# Review of nanobody variants against a bacterial four helix bundle protein

Target, a bacterial four helix bundle protein: MNKIRSYRDLEVYQRSYKLSVIVCTKIVFKLPAEEKFDLVDQLRRSSKAIPRLIAEGFGKKHQKKGFQKYLDDALAEDNETVVSLCHVRDIYSGYVNKDSVQKIIEEYEIIGKQIYKLKQSWDKFC

Starting nanobody (VHH): QVQLVETGGGSVQAGDSLTLSCAASERIFSLFVMGWYRQVPGKEREPVAALDTEDGSTNYADSVEGRFTISRDNAKNTMYLRMSSLKPEDTAVYYCAAFDLGGSSGVKDYWGQGTQVTVSS

Here is the predicted structure of the unmutated complex.
């Protein structure tokens, strides 16, 4: 059994963190200037929020429903990120590699499942 | 086998230029994104520059835009960070990194050991 001593030990934290780096360094910079304060800003904020909320929630895991609240918020940000990436794929296929964006979307769908499973596991112990 | 090795760090004066090199295995140059990160003691690593391996496009942190240039030489399996107009705030350990988006393996990251850049005022 792997010992969880930090939020950095959580697979979902690691995966969401690495994906936020990919989104912010590969995807958002390819979008047209008109999206700088709209879709670009939304994606940068929502993708970075997921690992941050997991980390914040982990710090409150001993409080009544503390972790679960933050995991719900992280799942909401994950859904927002998926929708935004679908817009990138469908509106801006001329600016980005559609297949690469689709692979990123699928990874965020996995993250959503991992957040949900982590929440379920934590509910059983609280 | 995947290896990333940074060289070219050192101490310079404010206003000077410095070029960092990242020697990497051939496989690294086929990964999803390559880039440079830096870390000041007591803070998290932050992205500096990135290069999309599919189309060669580049992007930069606001704090280095216009001063730093990321590039690569595929024949030498080497990525570069040319840093000009250096400021004391650029003092950090610089890491080269690469990210892969694997199917069943998930997202993978590869990091070098880091090279120190020190900029004196």
């Amino acid at each position: 059994m792997n010992k969880i001593r930090s939020y950095r030990d959580l697979e979902v934290y690691q995966r969401s963190y690495k994906l936020s780096v990919i989104v912010c360094t590969k995807i958002v910079f390819k979008l047209p200037a008109e999206e700088k304060f709209d879709l670009v800003d939304q994606l940068r904020r929502s993708s970075k929020a997921i690992p941050r909320l997991i980390a914040e929630g982990f710090g409150k895991k001993h409080q009544k429903k503390g972790f679960q609240k933050y995991l719900d918020d992280a799942l909401a940000e994950d859904n927002e990120t998926v929708v935004s990436l679908c817009h990138v794929r469908d509106i801006y296929s001329g600016y980005v590699n559609k297949d690469s964006v689709q692979k990123i979307i699928e990874e965020y769908e996995i993250i959503g499942k991992q957040i949900y499973k982590l929440k379920q596991s934590w509910d059983k112990f609280c | 086998q995947v290896q990333l090795v940074e060289t070219g760090g050192g101490s310079v004066q404010a206003g000077d230029s410095l070029t960092l090199s990242c020697a990497a295995s051939e496989r690294i140059f086929s990964l999803f994104v390559m880039g440079w990160y830096r870390q000041v003691p007591g803070k998290e690593r932050e992205p500096v520059a990135a290069l999309d391996t599919e189309d060669g496009s580049t992007n930069y942190a606001d704090s280095v835009e216009g001063r730093f240039t990321i590039s690569r030489d595929n024949a030498k399996n080497t990525m570069y960070l040319r840093m000009s107009s250096l400021k004391p705030e650029d003092t950090a350990v610089y890491y080269c990194a690469a990210f892969d988006l694997g199917g069943s393996s998930g997202v993978k990251d590869y990091w070098g050991q880091g090279t120190q850049v020190t900029v004196s005022s």

The site lay mostly on the target's helices, where the nonpolar Val21, Ile22 and Ile104 were flanked by Lys18, Lys26 and Lys30. The nanobody met it with Phe32 from CDR1, the acidic Asp52, Glu54 and Asp55 from CDR2, and Phe99, Leu101, Val107 and Asp109 from CDR3. Numbering is sequential along each chain rather than by an antibody scheme.

All structures and binding effects described here were predicted by a model, not measured in the laboratory. Each variant was built on the best design so far, called the reference, and compared with it.

## 1. F29D, F32W and T58A

Together, F29D, F32W and T58A were expected to enhance affinity, and this variant became the reference. In CDR1, Trp32 kept the phenylalanine's contacts with target Ile22, Lys26, Ser100 and Ile104 and also reached Lys103, but lost the backbone hydrogen bond to Lys26. Binder positions 29 and 58 had no persistent target contact before or after.

Elsewhere, binder Val107 gained a backbone hydrogen bond to target Lys18, while the binder's Tyr37, Glu54 and Asn59 lost interactions with target Val21, Ser100 and Thr25, respectively. No single edit could be credited.

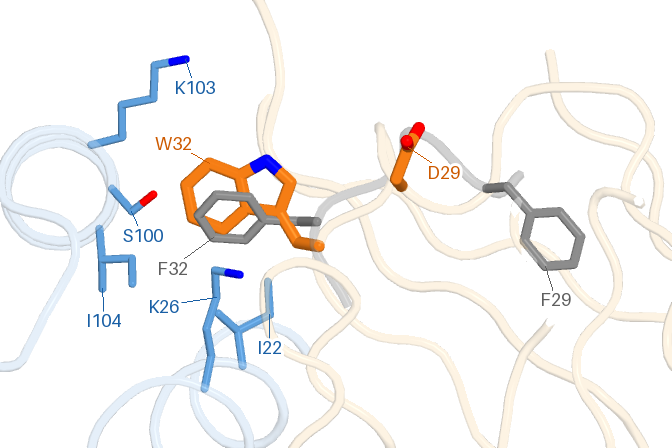
F32W and F29D are shown with target Ile22, Lys26, Ser100, Lys103 and Ile104, with old side chains in gray, new ones in orange and target residues in blue. Each close-up shows one of several predicted models, with close polar atoms joined by dashes; the text goes by what most predictions agree on, which may be fewer bonds.

## 2. W32F, G102S and K108Y

The combination of W32F, G102S and K108Y was expected to enhance affinity, and it replaced the reference. The restored Phe32 regained its backbone hydrogen bond to target Lys26 and lay against Lys26, Ser100, Lys103 and Ile104. It gave up target Ile22, which binder Leu101 now covered.

In CDR3, position 102 still made no lasting contact, and Tyr108 only grazed target Lys18, as the lysine had. Framework Glu44 lost its salt bridge to target Arg8. The source of the gain was unresolved, but tryptophan was evidently not required at position 32.

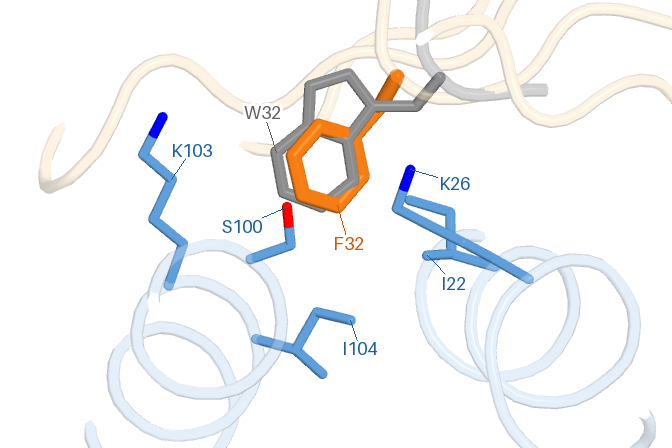
W32F is shown with target Ile22, Lys26, Ser100, Lys103 and Ile104.

## 3. E54D, D55G and A58T

E54D, D55G and A58T, all in CDR2, were expected to reduce affinity sharply and were dropped. The model found no reliable placement for the binder. In the reference, Glu54 formed a salt bridge with target Lys26 and Asp55 with Lys30, while Ala58 only brushed target Phe29. Shortening one acid and removing the other plausibly disrupted this charge pairing.

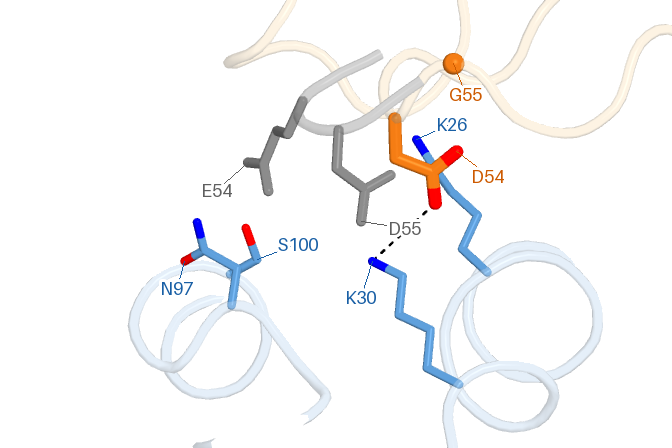
E54D and D55G are shown with target Lys26, Lys30, Asn97 and Ser100.

## 4. F32L

On its own, F32L was expected to reduce affinity greatly, so Phe32 stayed. Leucine still touched target Lys26 but lost the backbone hydrogen bond and the contacts with Ser100, Lys103 and Ile104. Binder Val33 picked up target Thr25, while Asn59 lost its hydrogen bond to that residue's backbone. Phenylalanine and tryptophan had both spanned this surface, suggesting that it needed the reach and flat face of an aromatic ring.

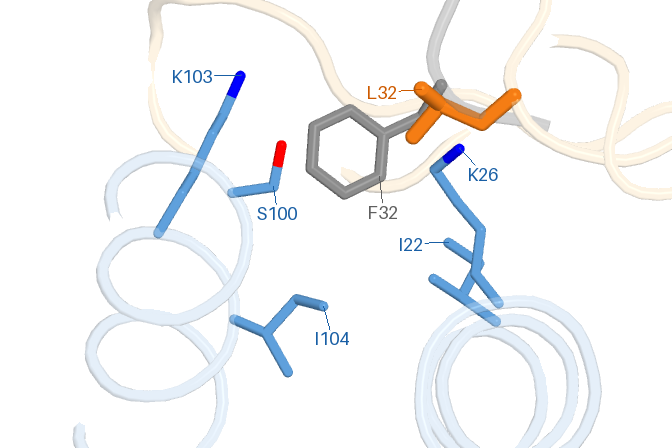
F32L is shown with target Ile22, Lys26, Ser100, Lys103 and Ile104.

## 5. Y108A

Y108A was expected to leave affinity about unchanged, and the reference kept Tyr108. Either side chain merely skimmed target Lys18, so the ring probably contributed little. The neighboring binder Val107 lost its backbone hydrogen bond to Lys18 without an evident cost.

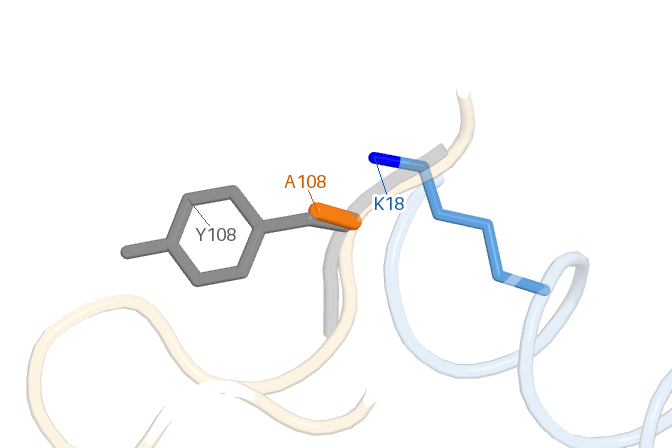
Y108A is shown with target Lys18.

## 6. S57M, N59V and D109Y

A large reduction in affinity was expected from S57M, N59V and D109Y, which were discarded. No dependable complex emerged. Binder Asn59 had hydrogen bonded to the backbone of target Thr25 and rested against Phe29, while Asp109 had formed a salt bridge with Lys18. Valine's side chain cannot hydrogen bond and tyrosine carries no charge, so either loss could have mattered. Binder Ser57 had only skirted target Phe29 and Lys30.

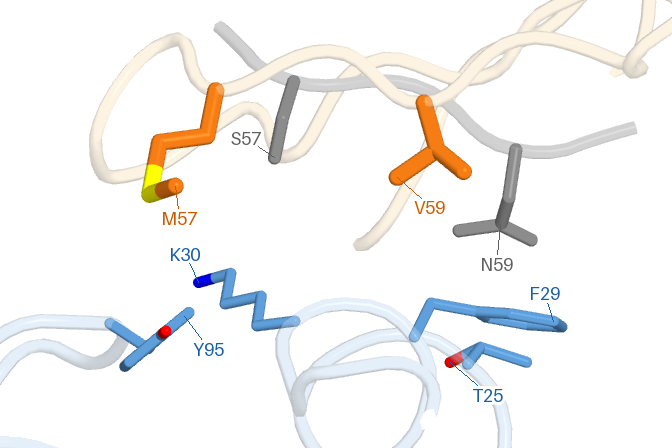
S57M and N59V are shown with target Thr25, Phe29, Lys30 and Tyr95.

## 7. S57W, F99W and S105Q

With S57W, F99W and S105Q, affinity was expected to fall steeply, and the reference stood. The binder's position became uncertain. Its Phe99 had nestled against target Lys18, Val21 and Ile22, whereas Ser57 and Ser105 were peripheral, the latter near target Arg15. Every edit added bulk, so crowding was a possible cause, though it could not be traced to one position.

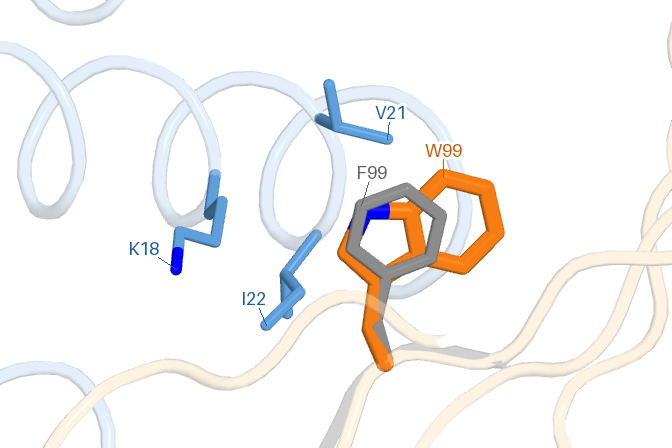
F99W is shown with target Lys18, Val21 and Ile22, with the variant overlaid on the reference pose.

## 8. E54G

E54G alone was expected to reduce affinity severely and was not kept. Glu54 had made a salt bridge with target Lys26 and a hydrogen bond with Ser100. Without that side chain the binder adopted a different pose, in which Gly54 lightly touched target Ile4. The glutamate apparently helped set the binding orientation, although glycine could also have loosened the loop.

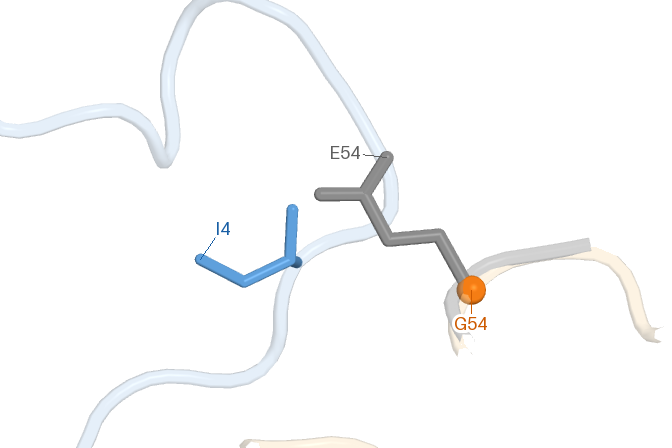
E54G is shown with target Ile4, with the earlier binder overlaid on the variant's pose.

## 9. D55Y, N59M and G103D

D55Y, N59M and G103D were expected to cause a major reduction in affinity and were set aside. The complex could not be modelled with confidence. The CDR2 edits removed the acid paired with target Lys30 and the amide that bonded to the Thr25 backbone. In CDR3, the new Asp103 put a negative charge where glycine had grazed target Glu107, which may have added repulsion.

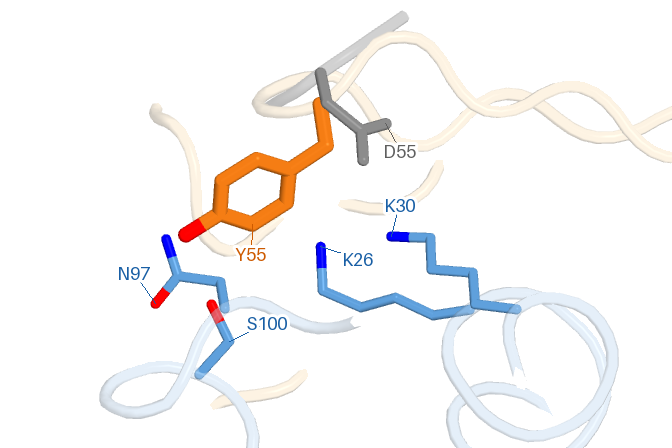
D55Y is shown with target Lys26, Lys30, Asn97 and Ser100, with the variant superposed on the reference pose.

## 10. V33A, F99Y and D109Y

The variant carrying V33A, F99Y and D109Y was expected to reduce affinity markedly and went no further. It had no trustworthy binding geometry. Alanine trimmed binder Val33, which had leaned on target Lys26. Tyr99 added a hydroxyl to a ring that had faced the nonpolar target Val21 and Ile22, and Tyr109 removed the charge opposite Lys18. Any of these could have contributed.

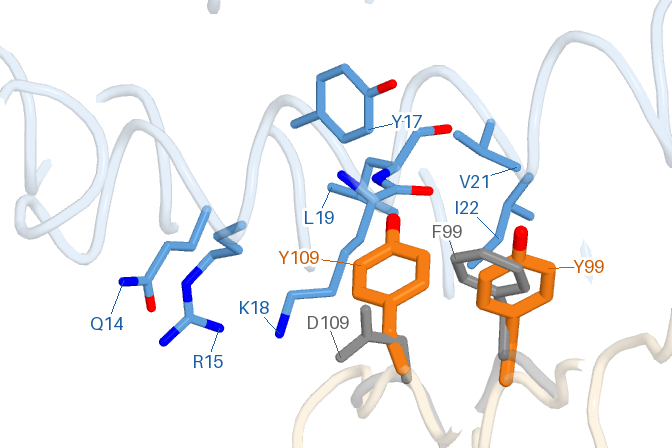
F99Y and D109Y are shown with target residues including Lys18, Val21 and Ile22, with the variant overlaid on the reference pose.

## 11. E54D, G103P and G106N

E54D with G103P and G106N was expected to reduce affinity heavily, leaving the reference in place. The model did not settle on a credible pose. Aspartate kept the charge at position 54 but may have been too short to pair well with target Lys26. The binder's glycines had only brushed target Glu107 and, for Gly106, Arg15, yet replacing them could have restricted the shape of CDR3.

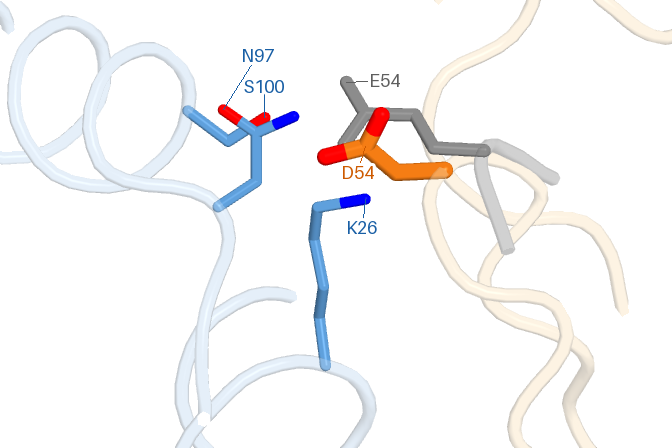
E54D is shown with target Lys26, Asn97 and Ser100, with the variant placed on the reference pose.

## 12. A50L, F99M and G106M

Affinity was expected to drop sharply with A50L, F99M and G106M, and none was retained. The docking was too uncertain to show new contacts. Binder Ala50 had sat against target Thr25, perhaps leaving little room for leucine. Met99 replaced the ring that covered target Lys18, Val21 and Ile22 with a flexible chain, while Met106 added bulk at the edge of the site.

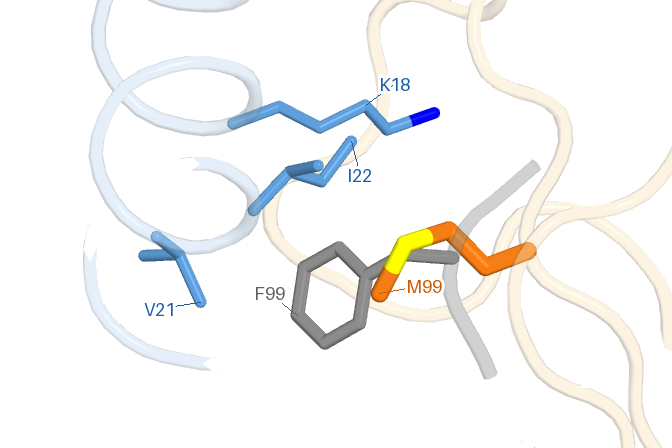
F99M is shown with target Lys18, Val21 and Ile22.

## 13. E54Q, F99E and S104R

E54Q, F99E and S104R were expected to reduce affinity by a wide margin and were rejected. No convincing arrangement was found. Glutamine preserved the length of Glu54 but not its charge opposite target Lys26. Glu99 introduced an acid beside target Val21 and Ile22, where burying it would probably be costly. Binder Ser104 had made only glancing contact with target Glu107 and Ile110.

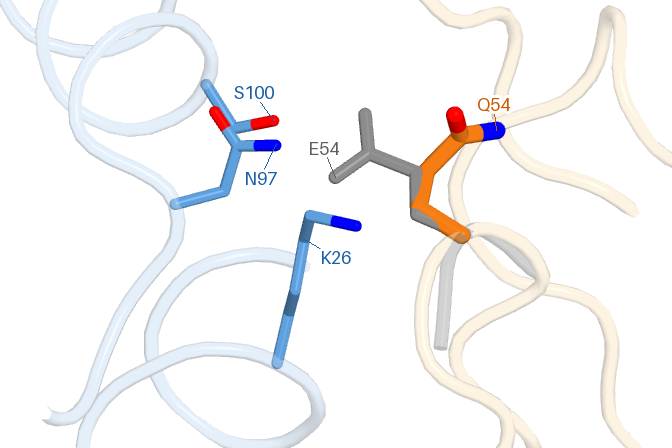
E54Q is shown with target Lys26, Asn97 and Ser100, with the variant superposed on the reference pose.

## 14. F32L, D52G and S57D

Combining F32L, D52G and S57D was expected to reduce affinity greatly, and the reference was unchanged. The binder lacked a well-defined placement. Asp52 had formed salt bridges with target Lys26 and Lys30, and a new acid at position 57, near Lys30, did not rescue the variant. Because F32L was already damaging alone, the cost of losing Asp52 remained unknown.

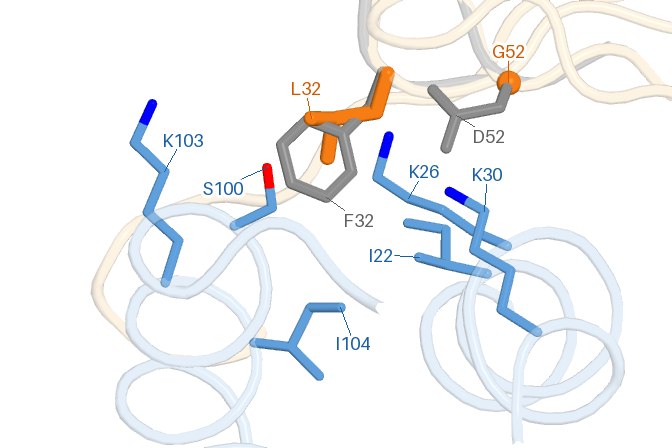
F32L and D52G are shown with target Ile22, Lys26, Lys30, Ser100, Lys103 and Ile104, with the variant overlaid on the reference pose.

## 15. E54A

The single edit E54A was expected to reduce affinity drastically, so Glu54 remained. The model could not position the binder reliably. Alanine removes the carboxylate without giving the backbone glycine's freedom. Taken with E54G, this pointed to the lost side chain, and probably its salt bridge to target Lys26, as the cause.

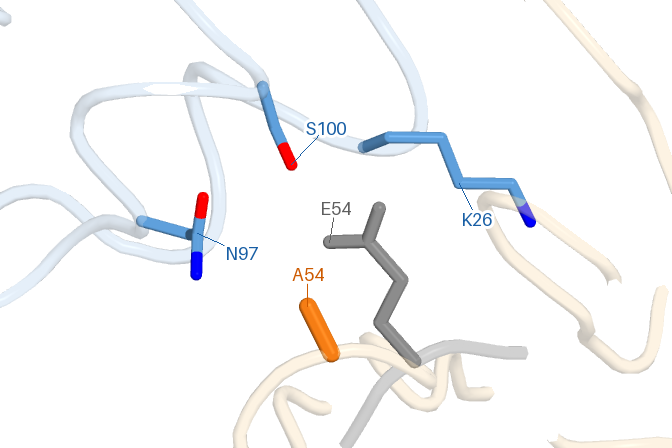
E54A is shown with target Lys26, Asn97 and Ser100.

## 16. L101I

L101I by itself was expected to enhance affinity, and it became the reference. In CDR3, isoleucine met the same target residues as leucine: Ile22, Lys103, Ile104 and Glu107. The contacts therefore did not explain the gain. Branching closer to the backbone may have improved the fit or steadied the loop.

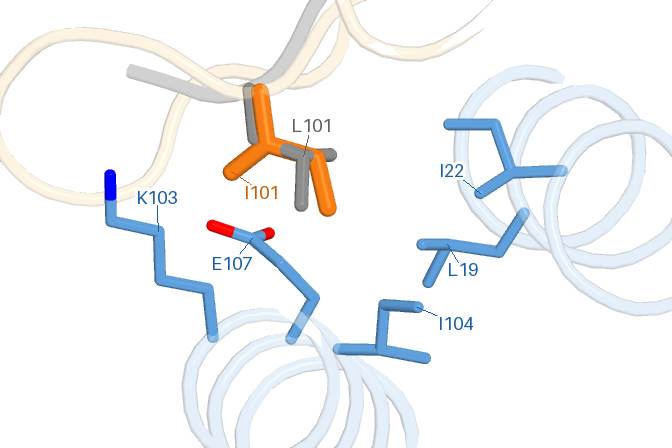
L101I is shown with target Leu19, Ile22, Lys103, Ile104 and Glu107.

## 17. F99M

Made alone, F99M was expected to reduce affinity steeply and was not adopted. Methionine still touched target Val21 and Ile22 but no longer reached Lys18. The rigid phenyl ring probably covered the lysine's carbon chain and the adjacent nonpolar surface more completely. This edit could also have accounted for much of the loss in variant 12.

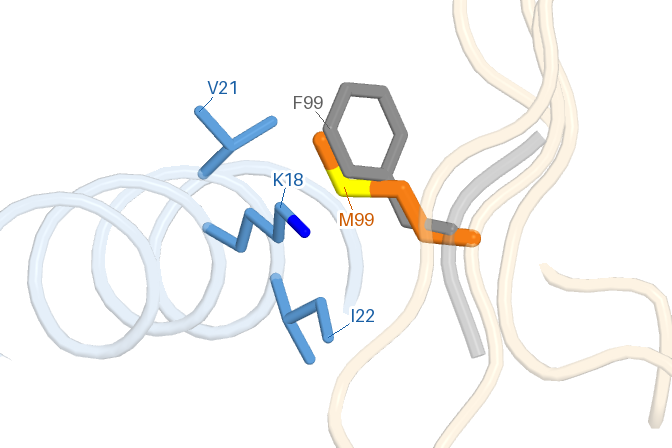
F99M is shown with target Lys18, Val21 and Ile22.

## The resulting design

Variant 16 was the best overall, differing from the start by F29D, T58A, L101I, G102S and K108Y. It was expected to enhance affinity greatly over the starting nanobody, with a moderately confident modelled interface.

Final nanobody: QVQLVETGGGSVQAGDSLTLSCAASERIDSLFVMGWYRQVPGKEREPVAALDTEDGSANYADSVEGRFTISRDNAKNTMYLRMSSLKPEDTAVYYCAAFDISGSSGVYDYWGQGTQVTVSS

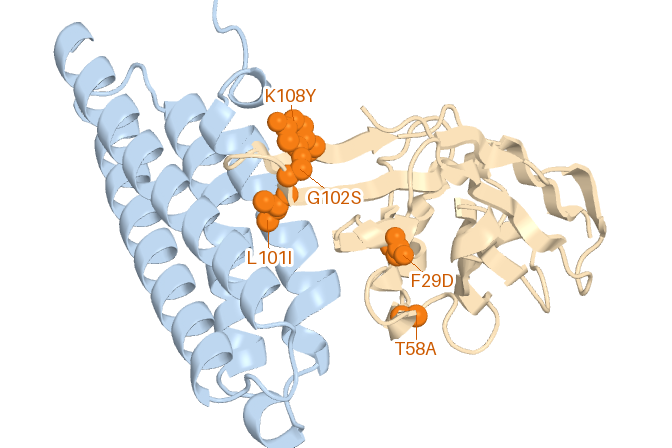
The whole final complex is shown with the target in pale blue, the binder in pale orange and side chains that differ from the start as orange spheres.

## What this target wants from a binder

The predictions favored an aromatic ring at binder position 32, spanning target Lys26 to Ile104, and phenylalanine at 99, over target Lys18, Val21 and Ile22. They preferred isoleucine to leucine at 101, against target Ile22 and Ile104. They also favored glutamate at 54, which in the final model paired with target Lys26 and hydrogen bonded to Asn97. Single edits supported each of these choices.

Other features were changed only in combination, so the case for keeping them was weaker. These were binder Asp52 and Asp55 facing the target's lysines, Asn59 at the Thr25 backbone, the compact Val33 and Ala50, and Asp109, which still touched Lys18 in the final model but without its salt bridge. Binder Val107 lay against target Arg15, Lys18, Leu19 and Glu107 and was never varied. Position 108 tolerated alanine.

Above all, the predictions argued against replacing the rings at 32 and 99 with aliphatic chains and against stripping the acidic side chain from position 54.